# Side-chain recognition between a nanobody and a DUF309 protein

The target is a DUF309 domain-containing protein from Campylobacterales.

Target sequence: MATEPTGITESCEAFVLSISEGRYYDAHEDLEPLWYPRRFEDNNEVRLWKGFINAAVSFELAKRGRKEASAKAWQTYLKYFSLLENLVTPHKELYVKIAKLLEKKHGMLCASAALSRTQR

Starting nanobody, numbered sequentially along the chain: EVQLVESGGGVVQPGRSLRLSCAASGFTFFLYTMHWVRQAPGKGLEWIGNINLAGDTDYNPSLKSLVTISRDDSTNTLYLQMNSLRAEDTAIYYCARNYGFSASSPLAYWGKGTLVTVSS

Backbone model:
Amino acid sequence: MATEPTGITESCEAFVLSISEGRYYDAHEDLEPLWYPRRFEDNNEVRLWKGFINAAVSFELAKRGRKEASAKAWQTYLKYFSLLENLVTPHKELYVKIAKLLEKKHGMLCASAALSRTQR
Amino acid sequence: EVQLVESGGGVVQPGRSLRLSCAASGFTFFLYTMHWVRQAPGKGLEWIGNINLAGDTDYNPSLKSLVTISRDDSTNTLYLQMNSLRAEDTAIYYCARNYGFSASSPLAYWGKGTLVTVSS
Repeated sequence: MATEPTGITESCEAFVLSISEGRYYDAHEDLEPLWYPRRFEDNNEVRLWKGFINAAVSFELAKRGRKEASAKAWQTYLKYFSLLENLVTPHKELYVKIAKLLEKKHGMLCASAALSRTQR
Repeated sequence: EVQLVESGGGVVQPGRSLRLSCAASGFTFFLYTMHWVRQAPGKGLEWIGNINLAGDTDYNPSLKSLVTISRDDSTNTLYLQMNSLRAEDTAIYYCARNYGFSASSPLAYWGKGTLVTVSS
């Protein structure tokens, strides 16, 4: 096939918009249909999508007051984010854009909880 | 291999400003949180602050009004701007990177440092 897999760019752009607007449950739903059918592939790009989904889950949990679960989901995101450095994909710039957005949102959430956020 | 090389240190008069640089190589610089740390003669390490991939900074509260951290991802360079320097700012200044992608993970990679001496 001469075209990319259906929905990667579109799903990621929807994810970016959902995250930007604070609609974190929607962001999870933007990527779940892309990731779920391929979840058992030995494929680091698919694993990276799972990472992005975990970041959205982290933010939704924080919004719901589930701080410990939110922190755990964020650490899971960081594990999968580590795959981006060496990933060969035509979508790398899009994934870097997503990673920068997620980091900015995470920092905003940590700032609002600033009283207890001095960790090594 | 990860390499961090600080420069810009030297002898400066009290009240002056100084900009330090850290040249990074051997890793994908723009993905990582980068830190500045200093060590005054006979003292322990003092964390100055960091800057993440989104460009957001976090500072040691005692130094926040005196320092600014920035990065130029196009040149793989980290900067520390210091203003209104005092004798107590005399130290070896190090740039450092976390082991992984979490800003709270250990600082695993360090430069050799650059000496700043504030003296009349």

All structures and binding effects described here are computed predictions, and none has been measured.

## Trial 1: Position 31

The variant with threonine in place of the binder's Leu31 shows a predicted loss in affinity relative to the starting design, which remains the reference. This CDR1 leucine rests against the target's Phe81 and Glu85, whereas the variant cannot be placed reliably. Shorter and more polar, threonine probably covers the aromatic ring less well.

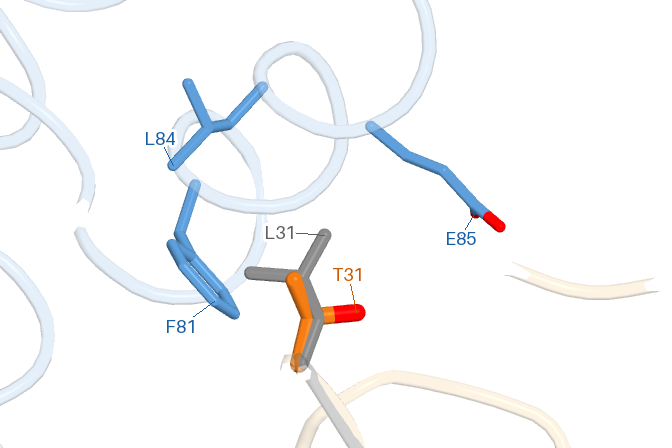
Threonine (orange) in place of Leu31 (gray), overlaid on the reference pose, with target residues Phe81, Leu84 and Glu85 (blue). Only one of the repeated predictions is pictured each time, with dashes for its possible hydrogen bonds; the text counts only contacts that most of the models share.

## Trial 2: Position 53

Judged against the reference, arginine in place of Leu53 confers diminished predicted binding and is not kept. From CDR2, leucine contacts the target's Phe81, Ala99, Lys100 and Glu103. No dependable pose emerges with arginine, whose charge may be unwelcome among the nonpolar parts of these side chains.

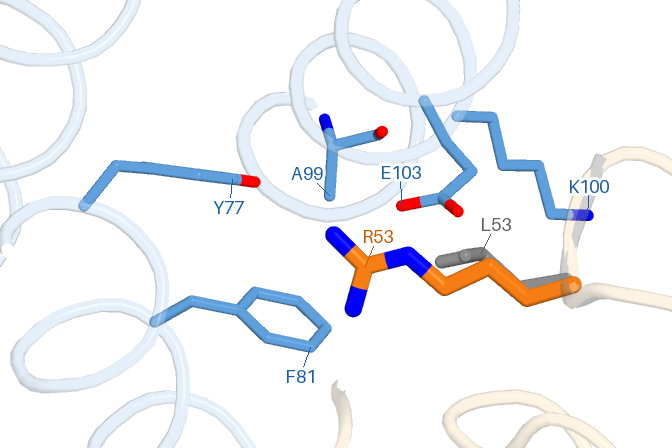
Arginine in place of Leu53, overlaid on the reference pose, with target Tyr77, Phe81, Ala99, Lys100 and Glu103.

## Trial 3: Position 28

According to the structural model, serine in place of Thr28 increases binding, and this variant becomes the reference. Both CDR1 residues lie against the target's Glu85 and hydrogen-bond to it through backbone and side chain. Serine keeps the hydroxyl and sheds a methyl group, but the unchanged contacts do not explain the gain.

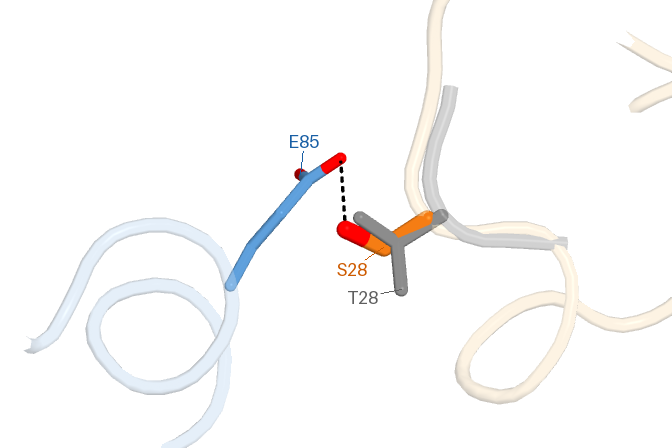
Serine in place of Thr28, with target Glu85.

## Trial 4: Position 32

The binder with asparagine in place of Tyr32 is predicted to engage the target less strongly than the reference, and is set aside. The CDR1 tyrosine both touches and hydrogen-bonds to the target's Glu85, while the variant's placement is uncertain. Asparagine can also donate hydrogen bonds, but probably lacks the necessary reach and surface.

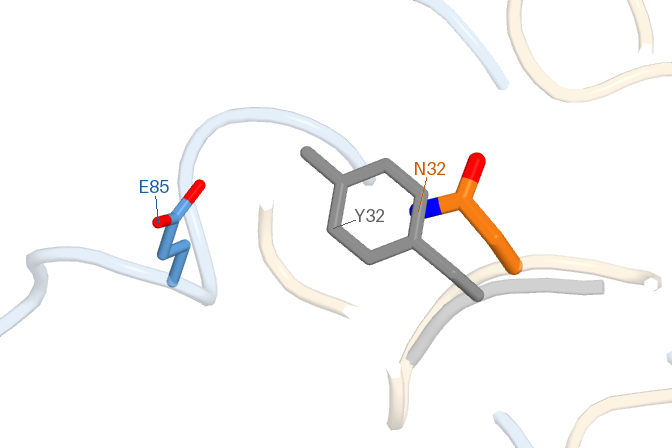
Asparagine in place of Tyr32, with target Glu85.

## Trial 5: Position 31

Introduce valine in place of Leu31 and the result is a steep decline in predicted binding, so leucine stays. Its contacts with the target's Phe81 and Glu85 give way to an ill-defined complex. Because valine is also nonpolar, the loss suggests that length and branching matter as well as hydrophobicity.

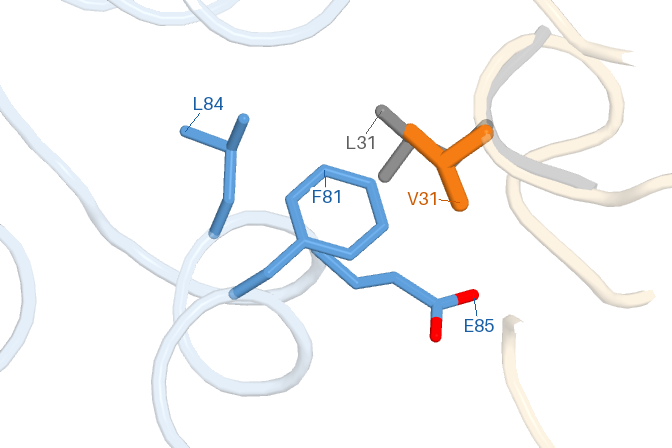
Valine in place of Leu31, overlaid on the reference pose, with target Phe81, Leu84 and Glu85.

## Trial 6: Position 33

The variant with tryptophan in place of Thr33 shows a gain in computed affinity and becomes the reference, retaining Ser28. Threonine at this CDR1 position makes no consistent contact, whereas tryptophan reaches the target's Glu103. The broad indole ring plausibly helps by covering surface that a small residue leaves unused.

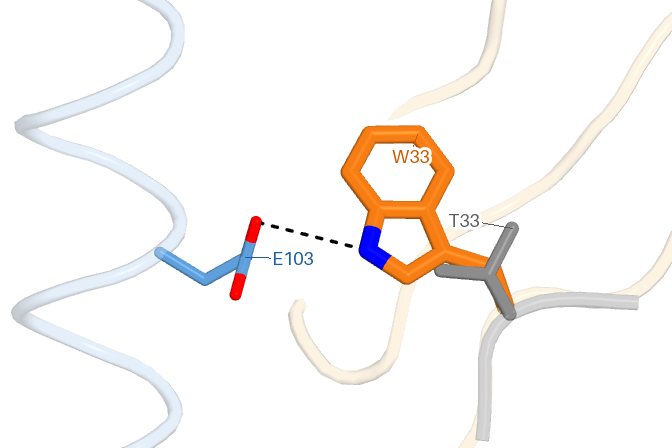
Tryptophan in place of Thr33, with target Glu103.

## Trial 7: Position 52

Compared with the reference, arginine in place of Asn52 confers greatly diminished binding in the model and is dropped. The CDR2 asparagine sits against the target's Glu103. Arginine might in principle pair with that carboxylate, yet no reliable complex is predicted, perhaps because the space suits only a compact residue.

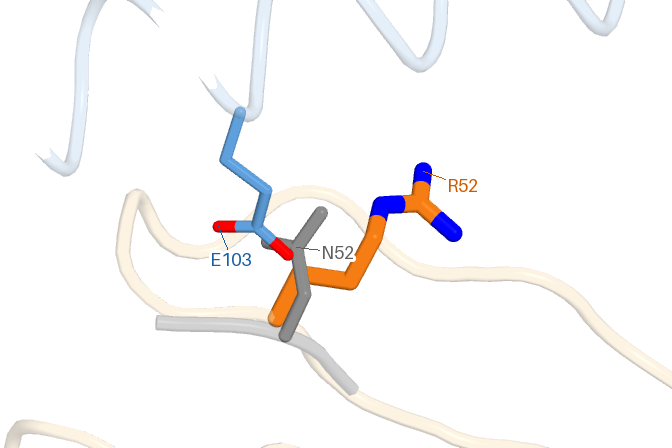
Arginine in place of Asn52, with target Glu103.

## Trial 8: Position 53

According to the model, arginine in place of Leu53, now alongside Ser28 and Trp33, sharply decreases binding. The reference keeps leucine and its contacts with the target's Phe81, Ala99, Lys100 and Glu103, while arginine again leaves the pose unresolved. A loss in both backgrounds suggests a local mismatch of size or charge.

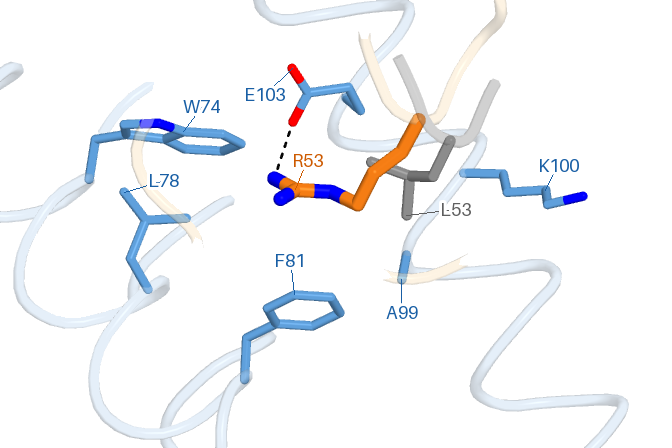
Arginine in place of Leu53, with target Trp74, Leu78, Phe81, Ala99, Lys100 and Glu103.

## Trial 9: Position 31

The binder with lysine in place of Leu31 is expected to engage the target far less strongly than the reference, which stands. Leucine here touches the target's Leu84 as well as Phe81 and Glu85, but the variant has no trustworthy placement. Any attraction to the glutamate apparently fails to offset putting a charge beside hydrophobic residues.

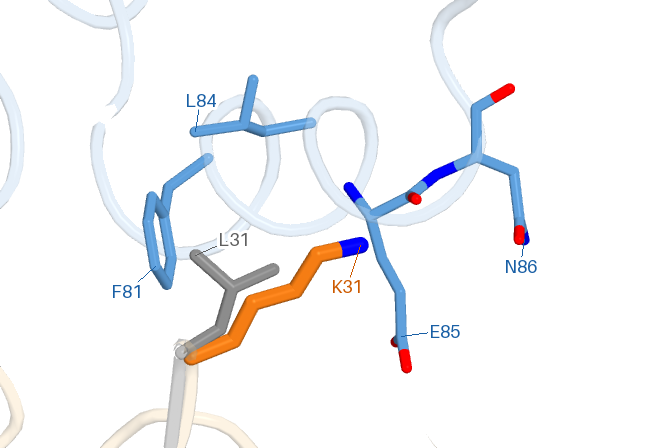
Lysine in place of Leu31, overlaid on the reference pose, with target Phe81, Leu84, Glu85 and Asn86.

## Trial 10: Position 31

Put phenylalanine in place of Leu31 and predicted binding falls steeply, leaving the reference unchanged. Leucine fits against the target's Phe81, Leu84 and Glu85, whereas the variant's pose is in doubt. The ring preserves hydrophobic character but may be too wide and rigid for this site.

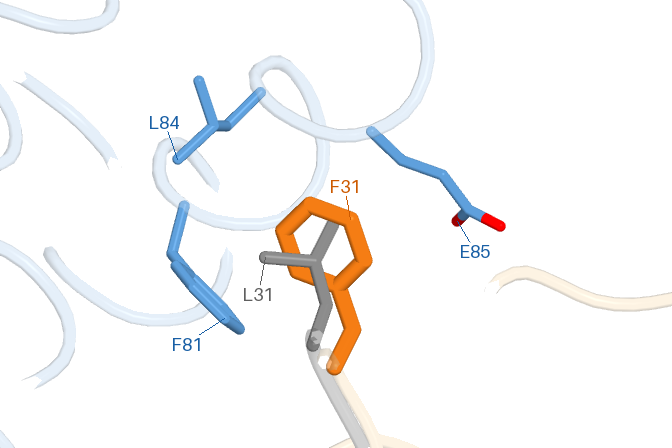
Phenylalanine in place of Leu31, with target Phe81, Leu84 and Glu85.

## Trial 11: Position 30

The variant with serine in place of Phe30 gains predicted affinity, and the edit joins Ser28 and Trp33 in the reference. In CDR1, phenylalanine leans on the target's Val96, while serine only grazes Val96 and Lys100. The binder's Leu31 now reaches Val96, and its Ser28 loses the side-chain hydrogen bond to target Glu85. Removing the ring may let leucine settle more fully onto the target, outweighing the lost bond.

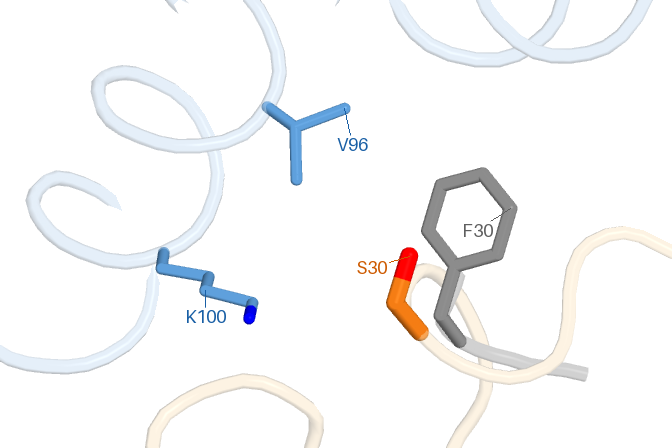
Serine in place of Phe30, with target Val96 and Lys100.

## Trial 12: Position 31

Judged against this reference, alanine in place of Leu31 confers much weaker predicted binding and is not retained. Leucine now spans the target's Phe81, Leu84, Glu85 and Val96. With alanine the model settles on no clear arrangement, presumably because a methyl group cannot bridge that patch.

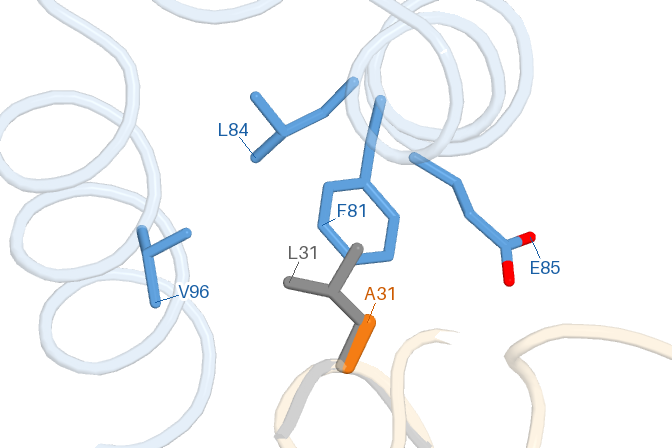
Alanine in place of Leu31, overlaid on the reference pose, with target Phe81, Leu84, Glu85 and Val96.

## Trial 13: Position 53

In the structural model, alanine in place of Leu53 greatly decreases binding, so the reference holds. Truncation removes the carbons likely to fill the space among the target's Phe81, Ala99, Lys100 and Glu103, and the pose becomes unreliable. Taken with the arginine results, this points to a need for nonpolar bulk.

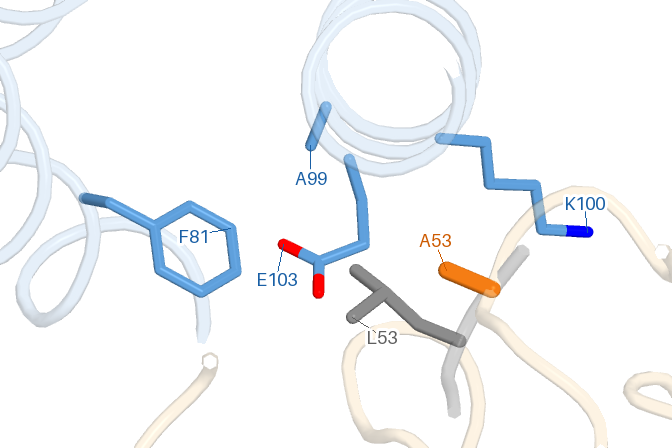
Alanine in place of Leu53, with target Phe81, Ala99, Lys100 and Glu103.

## Trial 14: Position 56

The binder with serine in place of Asp56 is predicted to engage the target about as strongly as the reference, which keeps aspartate. That CDR2 residue forms a salt bridge with the target's Lys104, whereas serine makes no lasting contact. The ion pair seems to contribute little, as often happens when water competes for surface charges.

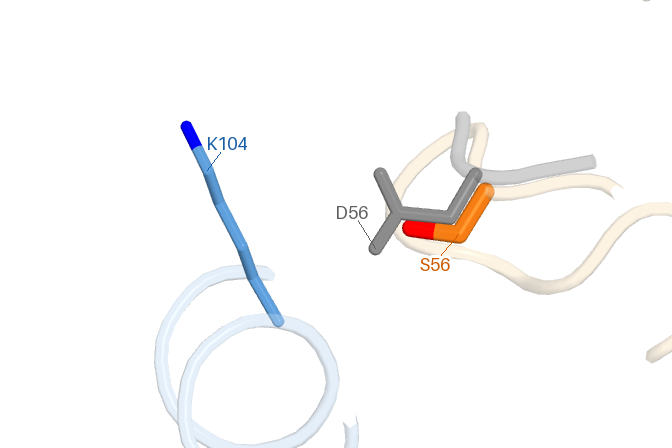
Serine in place of Asp56, with target Lys104.

## Trial 15: Position 31

Introduce phenylalanine in place of Leu31, this time beside Ser30, and the result is a large decline in modelled binding. Leucine is retained. The ring touches the same target residues, Phe81, Leu84, Glu85 and Val96, but the binder shifts and its Ser28 regains the side-chain hydrogen bond to Glu85. The contacts alone do not explain the loss, though the shift suggests that the ring is accommodated at the expense of overall fit.

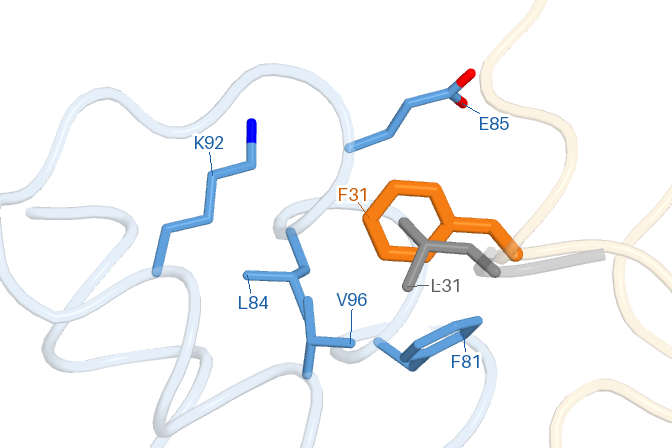
Phenylalanine in place of Leu31, with target Phe81, Leu84, Glu85, Lys92 and Val96.

## Trial 16: Position 54

The variant with tryptophan in place of Ala54 shows a large loss in predicted affinity and is not adopted. The CDR2 alanine nestles against the target's Glu103 and Lys104. Tryptophan yields no convincing pose, probably because an indole cannot fit where a methyl group already meets the target.

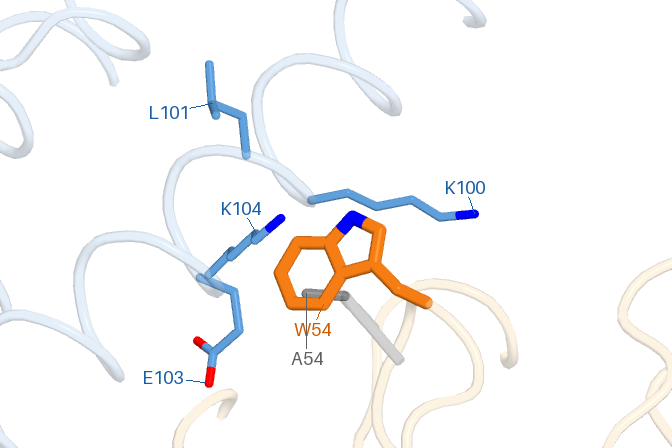
Tryptophan in place of Ala54, with target Lys100, Leu101, Glu103 and Lys104.

## The resulting design

The best design is the variant from trial 11, with serine in place of Thr28, serine in place of Phe30 and tryptophan in place of Thr33. Its predicted binding is far better than that of the starting design, and its interface is modelled with confidence.

Final sequence: EVQLVESGGGVVQPGRSLRLSCAASGFSFSLYWMHWVRQAPGKGLEWIGNINLAGDTDYNPSLKSLVTISRDDSTNTLYLQMNSLRAEDTAIYYCARNYGFSASSPLAYWGKGTLVTVSS

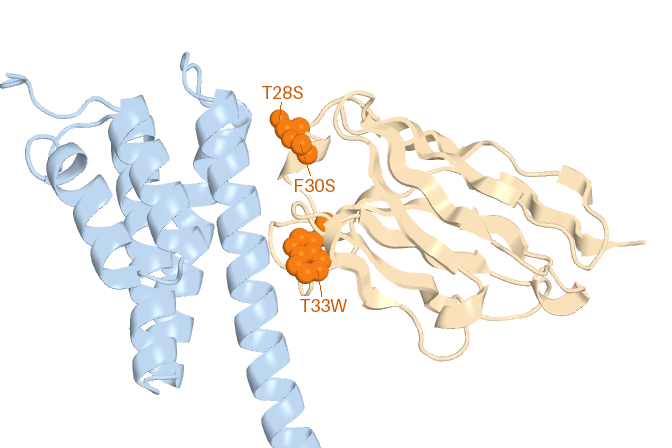
The whole final complex, with the target pale blue, the binder pale orange and side chains that differ from the start as orange spheres.

## What the target wants from a binder

On this helical surface, the predictions favor leucine at binder positions 31 and 53, both meeting the target's Phe81. Leu31 also covers target Leu84, Glu85 and Val96, while Leu53 covers target Ala99, Lys100 and Glu103.

Around them, the predictions favor Ser28 and Tyr32 as hydrogen-bond partners for target Glu85, a small serine at position 30, and a broad Trp33 with compact Asn52 and Ala54 against target Glu103. The salt bridge from the binder's Asp56 appears dispensable. Phe101 in CDR3 contacts target Phe81 and Ser82, and framework Asp73 pairs with target Lys100, but no trial tests either.

The predictions argue against shortening either leucine or replacing it with a positive residue, and against phenylalanine at binder position 31, asparagine at 32, arginine at 52 and tryptophan at 54. In these trials, added bulk is favored only where the original side chain makes no consistent contact with the target.